The target is single-stranded DNA-binding protein from Bacteroidota.

Target sequence: MINKVILLGRLGKDPQVKQLDNGRVVCNVTLATNDYYTDKDGNRKESTEWHNLEIWDNQARTAERFLKKGSIIYVEGKIRTDKYVDPEGQERQIKKIRVLNMQMMGAMARPEGENQRSYSPTSNQPVFENRSENADDNQNDDNVDDDLPF

Starting binder sequence: SRPLTEEEIEEKIDYIKILTALIPNNARAIALLLRRLRRAIRRGESRERVRYIIESIMVYAGNIENNIRKIRETLEELAQ

Predicted complex (target, then binder):
Amino acid sequence: MINKVILLGRLGKDPQVKQLDNGRVVCNVTLATNDYYTDKDGNRKESTEWHNLEIWDNQARTAERFLKKGSIIYVEGKIRTDKYVDPEGQERQIKKIRVLNMQMMGAMARPEGENQRSYSPTSNQPVFENRSENADDNQNDDNVDDDLPF
Amino acid sequence: SRPLTEEEIEEKIDYIKILTALIPNNARAIALLLRRLRRAIRRGESRERVRYIIESIMVYAGNIENNIRKIRETLEELAQ
Repeated sequence: MINKVILLGRLGKDPQVKQLDNGRVVCNVTLATNDYYTDKDGNRKESTEWHNLEIWDNQARTAERFLKKGSIIYVEGKIRTDKYVDPEGQERQIKKIRVLNMQMMGAMARPEGENQRSYSPTSNQPVFENRSENADDNQNDDNVDDDLPF
Repeated sequence: SRPLTEEEIEEKIDYIKILTALIPNNARAIALLLRRLRRAIRRGESRERVRYIIESIMVYAGNIENNIRKIRETLEELAQ
């Protein structure tokens, strides 16, 4: 039997870890994946799926340290259904992706939080940037690093 | 172990293609962070800042190592 999922998407919030009583660390975060298709009328459409990620231990620490809302990550995992009892005593279920492997997508990620120079030029592909024409290693590293999530 | 079906073979090939496609992004991130590291050292930035950059590079390097290992494992399955 196989239960495997592969996702590439953007985080919906800044990762935050919780330390549990058993000494383990967990991070629950959402991931958005987009699918683009053309409908029968020729109109371009976008469909977004939201996934609940459950990230444990060292990977949770890595996510909290290096990722932000909007960061792009690659995920391999398995689908789990968790059961819990809400404050009113009702049993509820939530589907999660138990993350087995994750990879940060680096230069593609632009967190909007603590990076003051973070820009989010969504679908407008900024084809022109006049400062990058004659790149001095020193100048480019400063400007680019300030905008990167790391 | 039984012979792989055509579908199983195609799935393994597709998986290898996915893993292979991730490597250039990780390599680009390392290259950018190495430039940032050189600048941090020349500017005398704090040891904490320099370590943060190095640890970030190590994450991307680890991704590449993991991708290559999985590619090799999957190829070995195809070769059987």

All structures and binding effects here are predictions from modelled interfaces, not measurements.

## Variant 1: Y15W/L33H/Y52D

The Y15W/L33H/Y52D variant is predicted to bind far less tightly than the starting binder, which remains the working design. In the binder's first helix, Tyr15 lies against the target's Lys4, Ile6 and Glu76 and hydrogen-bonds to Glu76, while Leu33 grazes target Phe150. In its second helix, Tyr52 rests on target Arg65, Phe66 and Phe150 and hydrogen-bonds to the Arg65 backbone.

The variant cannot be placed reliably on the target. Tryptophan lacks tyrosine's hydroxyl, and aspartate would bring a charge among aromatic rings, but neither explanation is tested alone.

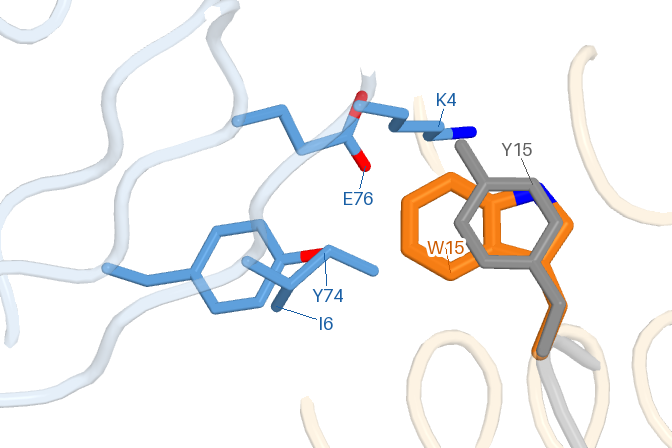
Y15W laid onto the earlier pose, with the old side chain in gray, the new one in orange, and target Lys4, Ile6, Tyr74 and Glu76 in blue. Only one of the repeated predictions is pictured each time, with dashes for its possible hydrogen bonds; the description keeps to bonds found in a majority of the models.

## Variant 2: N25V/R36L/Y52F

If the binder takes on N25V/R36L/Y52F, the complex is expected to form less readily, so the working design stands. On the first helix, Asn25 leans on target Met105 and Arg36 just reaches target Asp141. Phenylalanine at 52 keeps the ring but lacks the hydroxyl that can bond to the target's backbone. That loss may contribute, although the variant has no dependable pose to inspect.

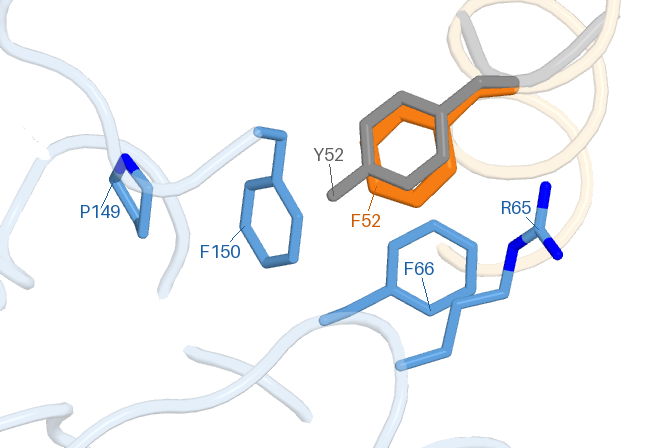
Y52F laid onto the earlier pose, with target Arg65, Phe66, Pro149 and Phe150.

## Variant 3: E55Q

The predicted effect of E55Q on affinity is detrimental. Glu55, on the binder's second helix, forms a salt bridge with Arg65 on a target helix. Glutamine, similar in size but uncharged, makes only a hydrogen bond to that arginine, and the binder shifts. The negative charge therefore seems useful, and Glu55 stays.

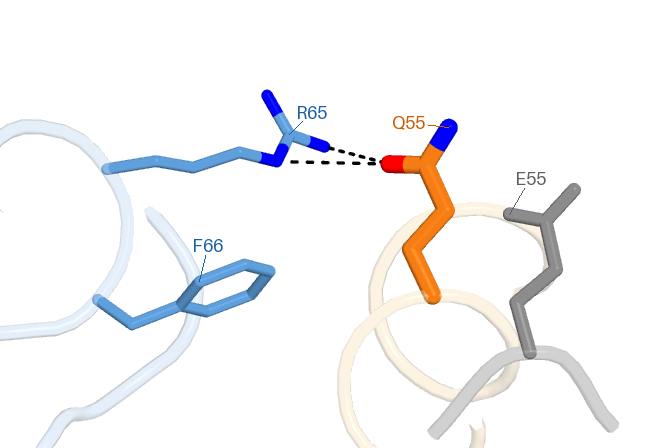
E55Q with target Arg65 and Phe66.

## Variant 4: R42A

The R42A substitution leaves predicted affinity about the same and is not adopted. Neither arginine nor alanine at this first-helix position makes lasting contact with the target. Although the pose moves, the long, charged side chain appears dispensable.

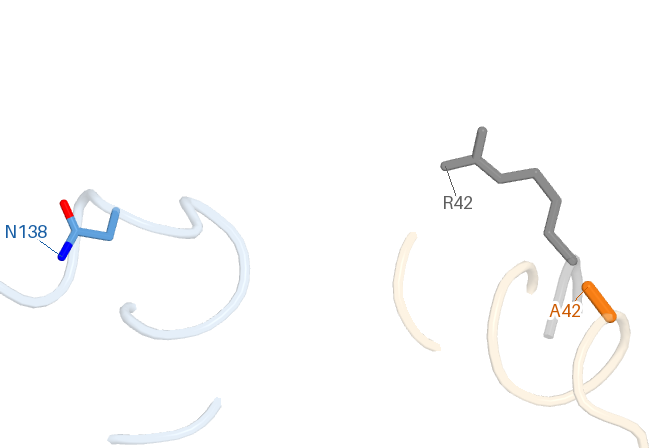
R42A with target Asn138.

## Variant 5: L22F/L32I/R49E

In brief, the prediction for L22F/L32I/R49E is far worse, and the working design is unchanged. Leu22, in the first helix, nestles against target Tyr74 and Met105. Binder Leu32 only brushes target Ala107 and Asp145, and Arg49, in the second helix, skims target Phe150. No trustworthy pose emerges for the variant. Phenylalanine might crowd the leucine's site, or glutamate might be repelled by the target's acidic tail.

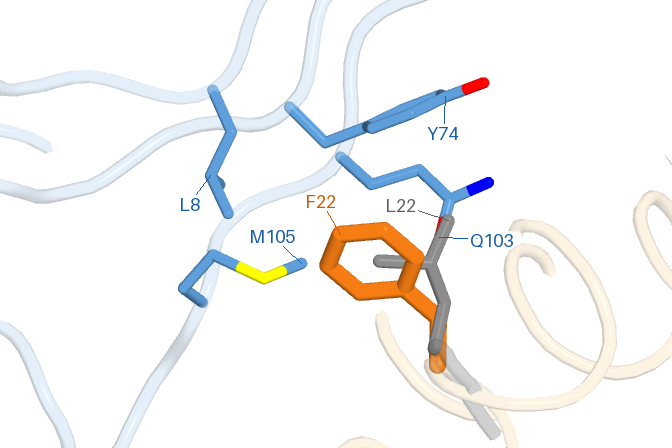
L22F laid onto the earlier pose, with target Leu8, Tyr74, Gln103 and Met105.

## Variant 6: L22M/R35E/S56R

The L22M/R35E/S56R variant is predicted to bind about as tightly as the working design and is not kept. Binder Met22 retains target Tyr74 and Met105 and adds Gln103. On the second helix, Ser56 touches only target Phe66, whereas Arg56 also reaches Met104 and Phe150 and hydrogen-bonds to the backbones of both phenylalanines.

Losses may offset these gains. Binder position 35 gives up faint contacts with target Asp137 and Asp141, and in the shifted pose Tyr15 no longer packs against target Lys4, while Asn26 loses its hydrogen bond to target Gln103.

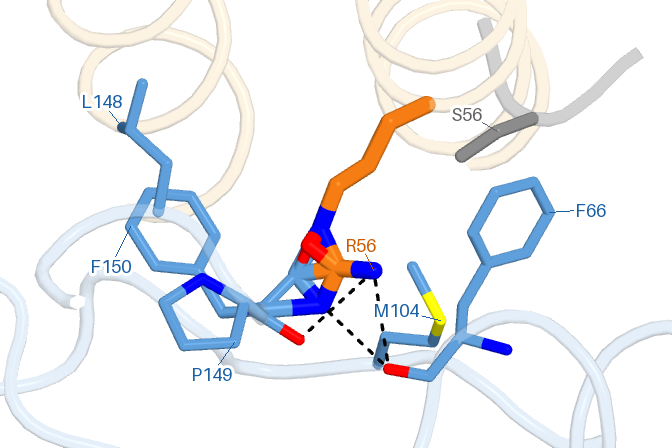
S56R with target Phe66, Met104, Leu148, Pro149 and Phe150.

## Variant 7: S56M

With S56M, the complex is expected to form more readily, and this variant becomes the working design. Both serine and methionine sit against target Phe66, and the binder's placement changes. A flexible, nonpolar side chain plausibly suits the aromatic ring better than a small polar one, although position 56 gains no new partner to explain the improvement.

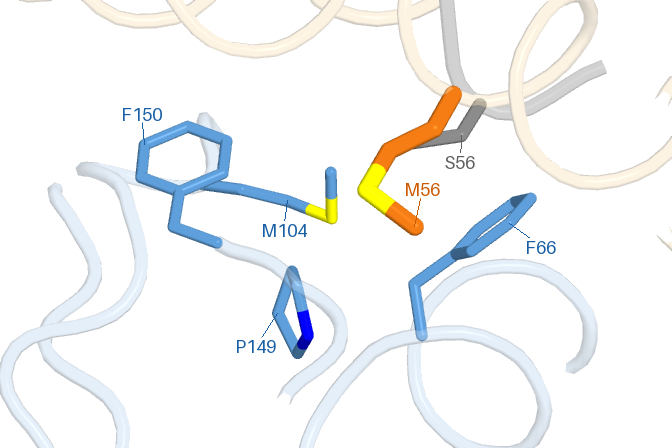
S56M with target Phe66, Met104, Pro149 and Phe150.

## Variant 8: I18A/L19F/L22I

The computed effect of I18A/L19F/L22I on affinity is strongly detrimental, so the set is dropped. All three first-helix positions face Tyr74 on a target strand. Ile18 and Leu22 press against it, while Leu19 lightly touches both it and target Glu76. The variant's placement is uncertain, but shrinking one side chain, enlarging another and moving the branch of a third probably spoils the shape of this hydrophobic patch.

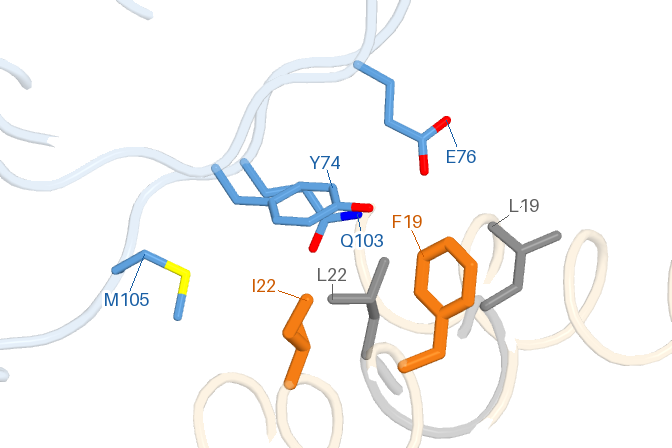
L22I and L19F with target Tyr74, Glu76, Gln103 and Met105.

## Variant 9: L33M/R39N/V59A

The L33M/R39N/V59A substitutions roughly preserve predicted affinity and are not carried forward. Val59, on the second helix, fits against target Thr62, Phe66 and Met104, whereas alanine scarcely reaches Met104. Binder Met33 loses a slight contact with target Phe150, and Asn39 trades a marginal one with target Val144 for another with Asn140. The pose adjusts and binder Glu55 settles against target Phe66, perhaps making up for some lost packing.

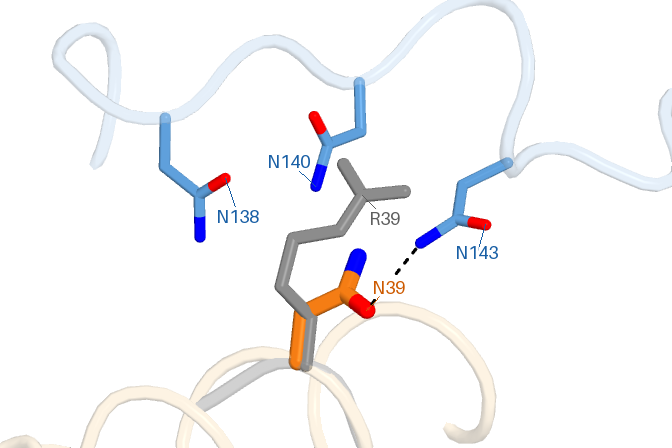
R39N, with the old binder laid onto the new pose, and target Asn138, Asn140 and Asn143.

## Variant 10: R39S/R42H/M56W

Summed up, R39S/R42H/M56W is predicted to be far worse, and the working design keeps Met56. Binder Arg39 hardly touches target Val144 and Arg42 has no steady partner, while Met56 lies against target Phe66. A bulky, rigid tryptophan may not fit there. With three substitutions and no reliable pose, however, that remains a suspicion.

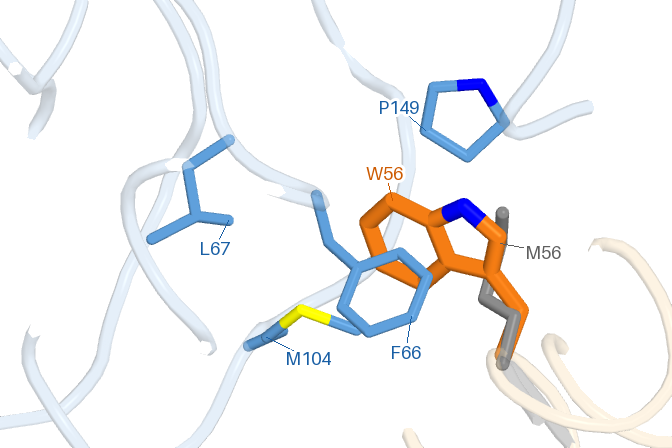
M56W laid onto the earlier pose, with target Phe66, Leu67, Met104 and Pro149.

## Variant 11: N25Y/R49E/V59Y

The N25Y/R49E/V59Y variant is modelled as binding far less tightly than the working design and is set aside. Binder Tyr25 keeps the contact with target Met105, but Glu49 loses the arginine's packing against target Leu148. In a shifted pose, binder Tyr59 stays on target Met104 and hydrogen-bonds to the backbones of Met102 and Met104, yet leaves Thr62 and Phe66. The new bonds apparently do not repay the combined losses.

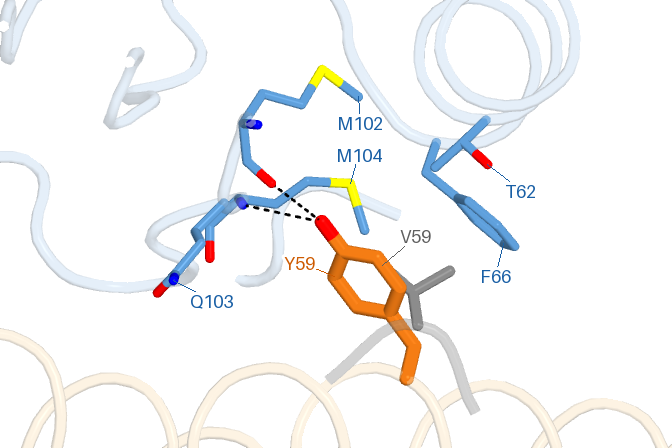
V59Y with target Thr62, Phe66, Met102, Gln103 and Met104.

## Variant 12: P24E/N67D

If the binder acquires P24E/N67D, the complex is predicted to form more readily, and both substitutions join Met56 in the working design. Position 24 has no steady target contact before or after. On the second helix, Asp67 hydrogen-bonds to target Gln103, as the asparagine does. The contacts thus leave the gain unexplained. Removing a proline could steady the first helix, or a carboxylate could accept a stronger hydrogen bond.

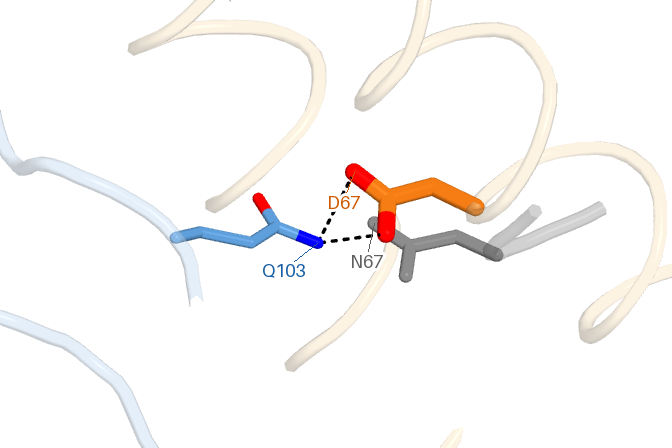
N67D with target Gln103.

## Variant 13: R42S

Little or no effect on affinity is expected from R42S, and the working design keeps its arginine. Serine, like the residue it replaces, finds no stable partner on the target. This agrees with the earlier alanine result: shortening this side chain seems to remove nothing the interface needs.

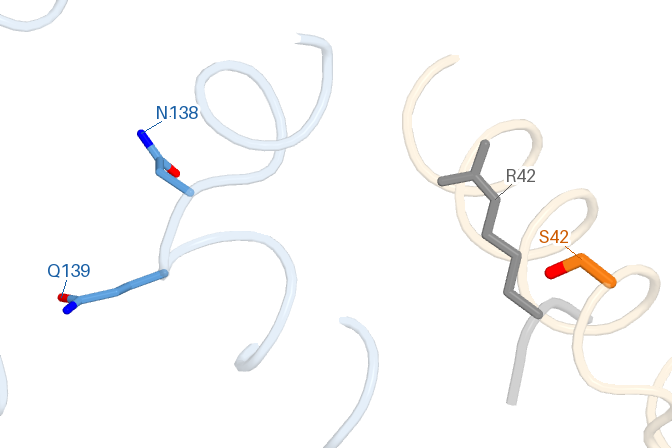
R42S with target Asn138 and Gln139.

## Variant 14: R42Q

The R42Q substitution spares predicted affinity without improving it, and is not adopted. Glutamine offers a longer polar side chain than serine, but it too makes no persistent contact. Binder position 42 appears tolerant of changes in both length and charge.

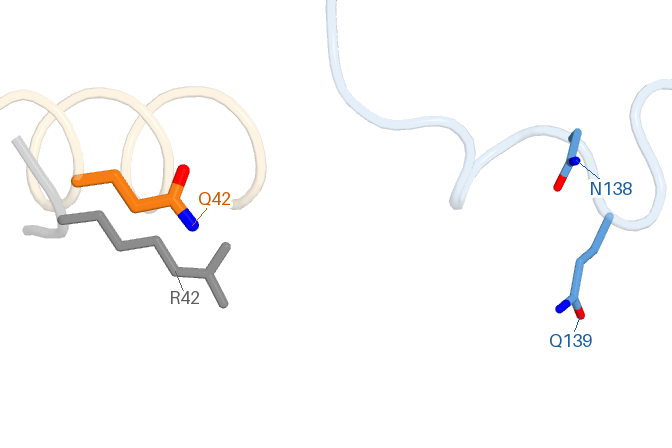
R42Q with target Asn138 and Gln139.

## Variant 15: E55K/K70L

In a word, the prediction for E55K/K70L is worse, so neither substitution is kept. Both remove salt bridges from the binder's second helix. Lys55 puts a positive charge beside target Arg65, and Leu70 gives up the lysine's pairing with target Glu76 for a glancing contact with Asn101. The outcome agrees with E55Q, but the separate cost of K70L is unknown.

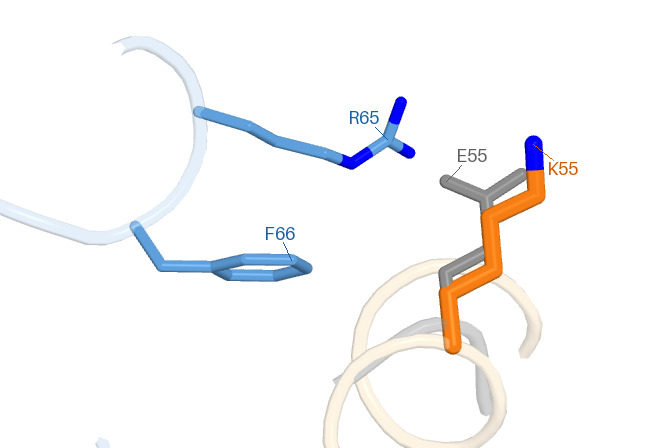
E55K with target Arg65 and Phe66.

## Variant 16: V59Y

The V59Y variant is predicted to bind far less tightly than the working design, which retains Val59. Tyrosine still contacts target Thr62 and Met104 and adds a hydrogen bond to the Met104 backbone, but it loses Phe66. Elsewhere, binder Arg36 meets target Asp146, and Arg42 forms a salt bridge with target Asp141.

Despite these additions, V59Y alone is enough for a large predicted loss. Since alanine is tolerated in variant 9, the likely problem is a ring too large for this space between the target's helix and strand.

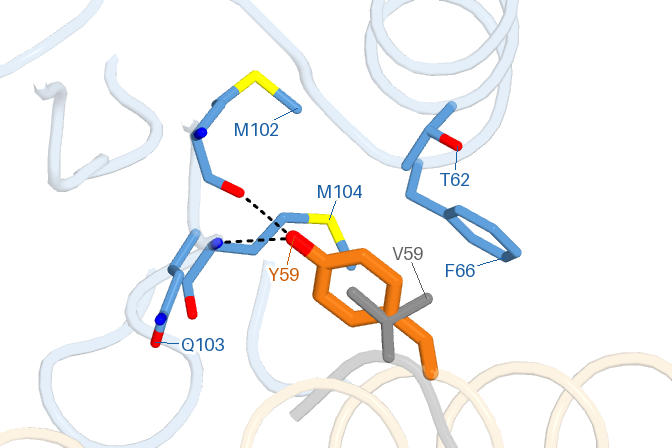
V59Y with target Thr62, Phe66, Met102, Gln103 and Met104.

## Variant 17: N25F/I41R/M56A

With N25F/I41R/M56A, the complex is expected to form more readily, and all three substitutions enter the working design. Binder Phe25 offers target Met105 a nonpolar ring in place of an amide. Ala56 keeps target Phe66 and exchanges the methionine's current contact with Pro149 for one with Phe150. Position 41, on the first helix, has no steady contact in either form.

The binder also shifts, bringing its Ala29 against target Pro149, its Leu32 against Asp147, and its Arg43 into a salt bridge with Asp142. Alanine, nonpolar like methionine but smaller, may let the target's tail settle closer, though no single substitution can take the credit.

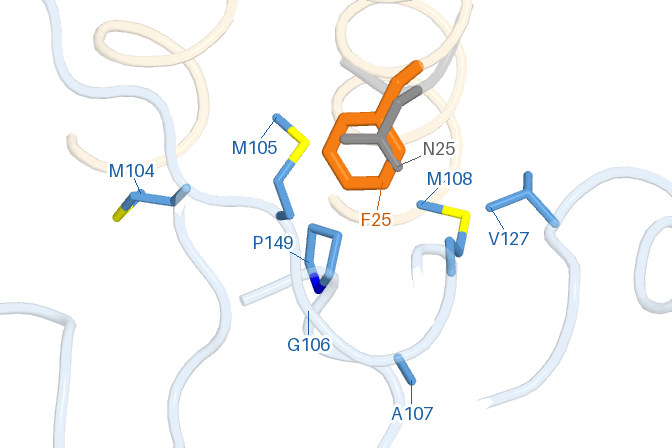
N25F with target Met104, Met105, Met108, Val127 and Pro149.

## Variant 18: F25L/R35Q/R49E

The modelled effect of F25L/R35Q/R49E on affinity is strongly detrimental, and the working design stands. Binder Leu25 only grazes target Met105, and position 35 remains without a partner. Glu49 swaps faint contacts with target Asp145 and Leu148 for a salt bridge with target Arg110.

In the altered pose, binder Arg39 pairs with target Glu112, while Arg36 lies against that glutamate but near the like charge of Arg110. Binder Ala29 and Leu33 lose target Pro149, and Leu32 loses target Asp147. Releasing the tail may cost more than the new salt bridges return.

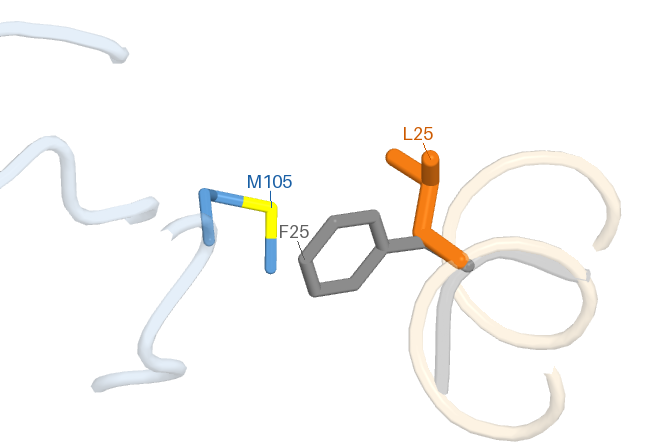
F25L, with the old binder laid onto the new pose, and target Met105.

## Variant 19: I18V/F25L

The I18V/F25L substitutions compromise predicted affinity and are not kept. Binder Val18 still meets target Tyr74, though with a smaller side chain, and Leu25 rests on target Met108 instead of Met105. Binder Leu32 again loses target Asp147, and Arg43 loses its salt bridge with target Asp142. Trimming these hydrophobic residues may loosen the first helix's fit, but their shares cannot be separated.

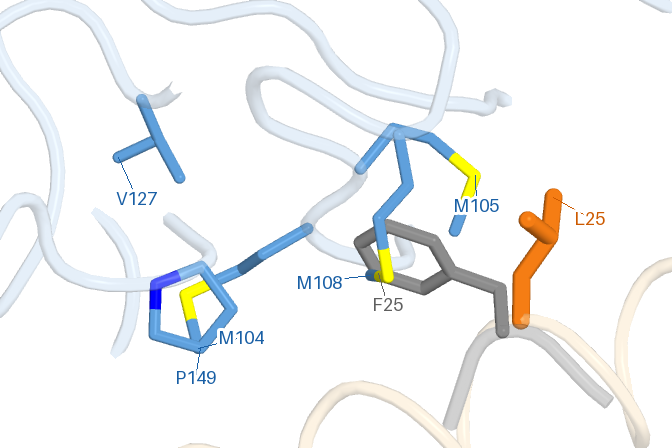
F25L with target Met104, Met105, Met108, Val127 and Pro149.

## The final design and what the predictions favor

The best design overall is variant 17, which differs from the start by P24E/N25F/I41R/S56A/N67D. It is predicted to bind far better than the starting binder, and its interface is modelled with confidence.

Final binder sequence: SRPLTEEEIEEKIDYIKILTALIEFNARAIALLLRRLRRARRRGESRERVRYIIEAIMVYAGNIENDIRKIRETLEELAQ

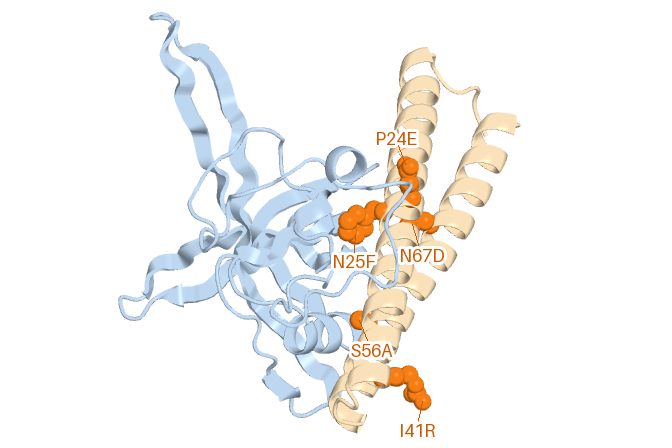
The final complex, with the target in pale blue, the binder in pale orange, and side chains that differ from the start as orange spheres.

On the binder's first helix, the predictions favor a largely hydrophobic face. Tyr15 packs against target Lys4, Ile6 and Glu76 and hydrogen-bonds to the charged pair. Binder Ile18 and Leu22 cover target Tyr74, and Leu22 and Phe25 meet target Met105. Further along, binder Ala29, Leu32 and Leu33 receive the target's tail at Asp147 and Pro149, while Arg39 and Arg43 supply positive charges for target Asp147 and Asp142. These preferences rest on modelled contacts and combined substitutions, so each is tentative.

On the second helix, single substitutions give firmer support for a negative charge at 55 opposite target Arg65, a nonpolar residue at 56 against target Phe66, and a compact one at 59 beside target Thr62 and Met104. At 56, methionine helps alone, and alanine is part of the best combination. Binder Tyr52 and Tyr60 add aromatic packing around target Phe150. Polar residues complete the interface, with binder Asn26, Asn63 and Asp67 at target Gln103, and Lys70 paired with target Glu76.

The predictions argue against neutralizing or reversing the charge at binder position 55, and against tyrosine at 59. Trp56, Glu49, Leu25, Phe22, Ile22 and replacements of Tyr15 or Tyr52 appear only in poorer variants, though always with other changes. Position 42 offers little to gain. Across these variants, an added hydrogen bond or salt bridge does not rescue a design that gives up packing, so the predictions favor preserving the fit around target Phe66, Tyr74, Met104, Met105 and the tail.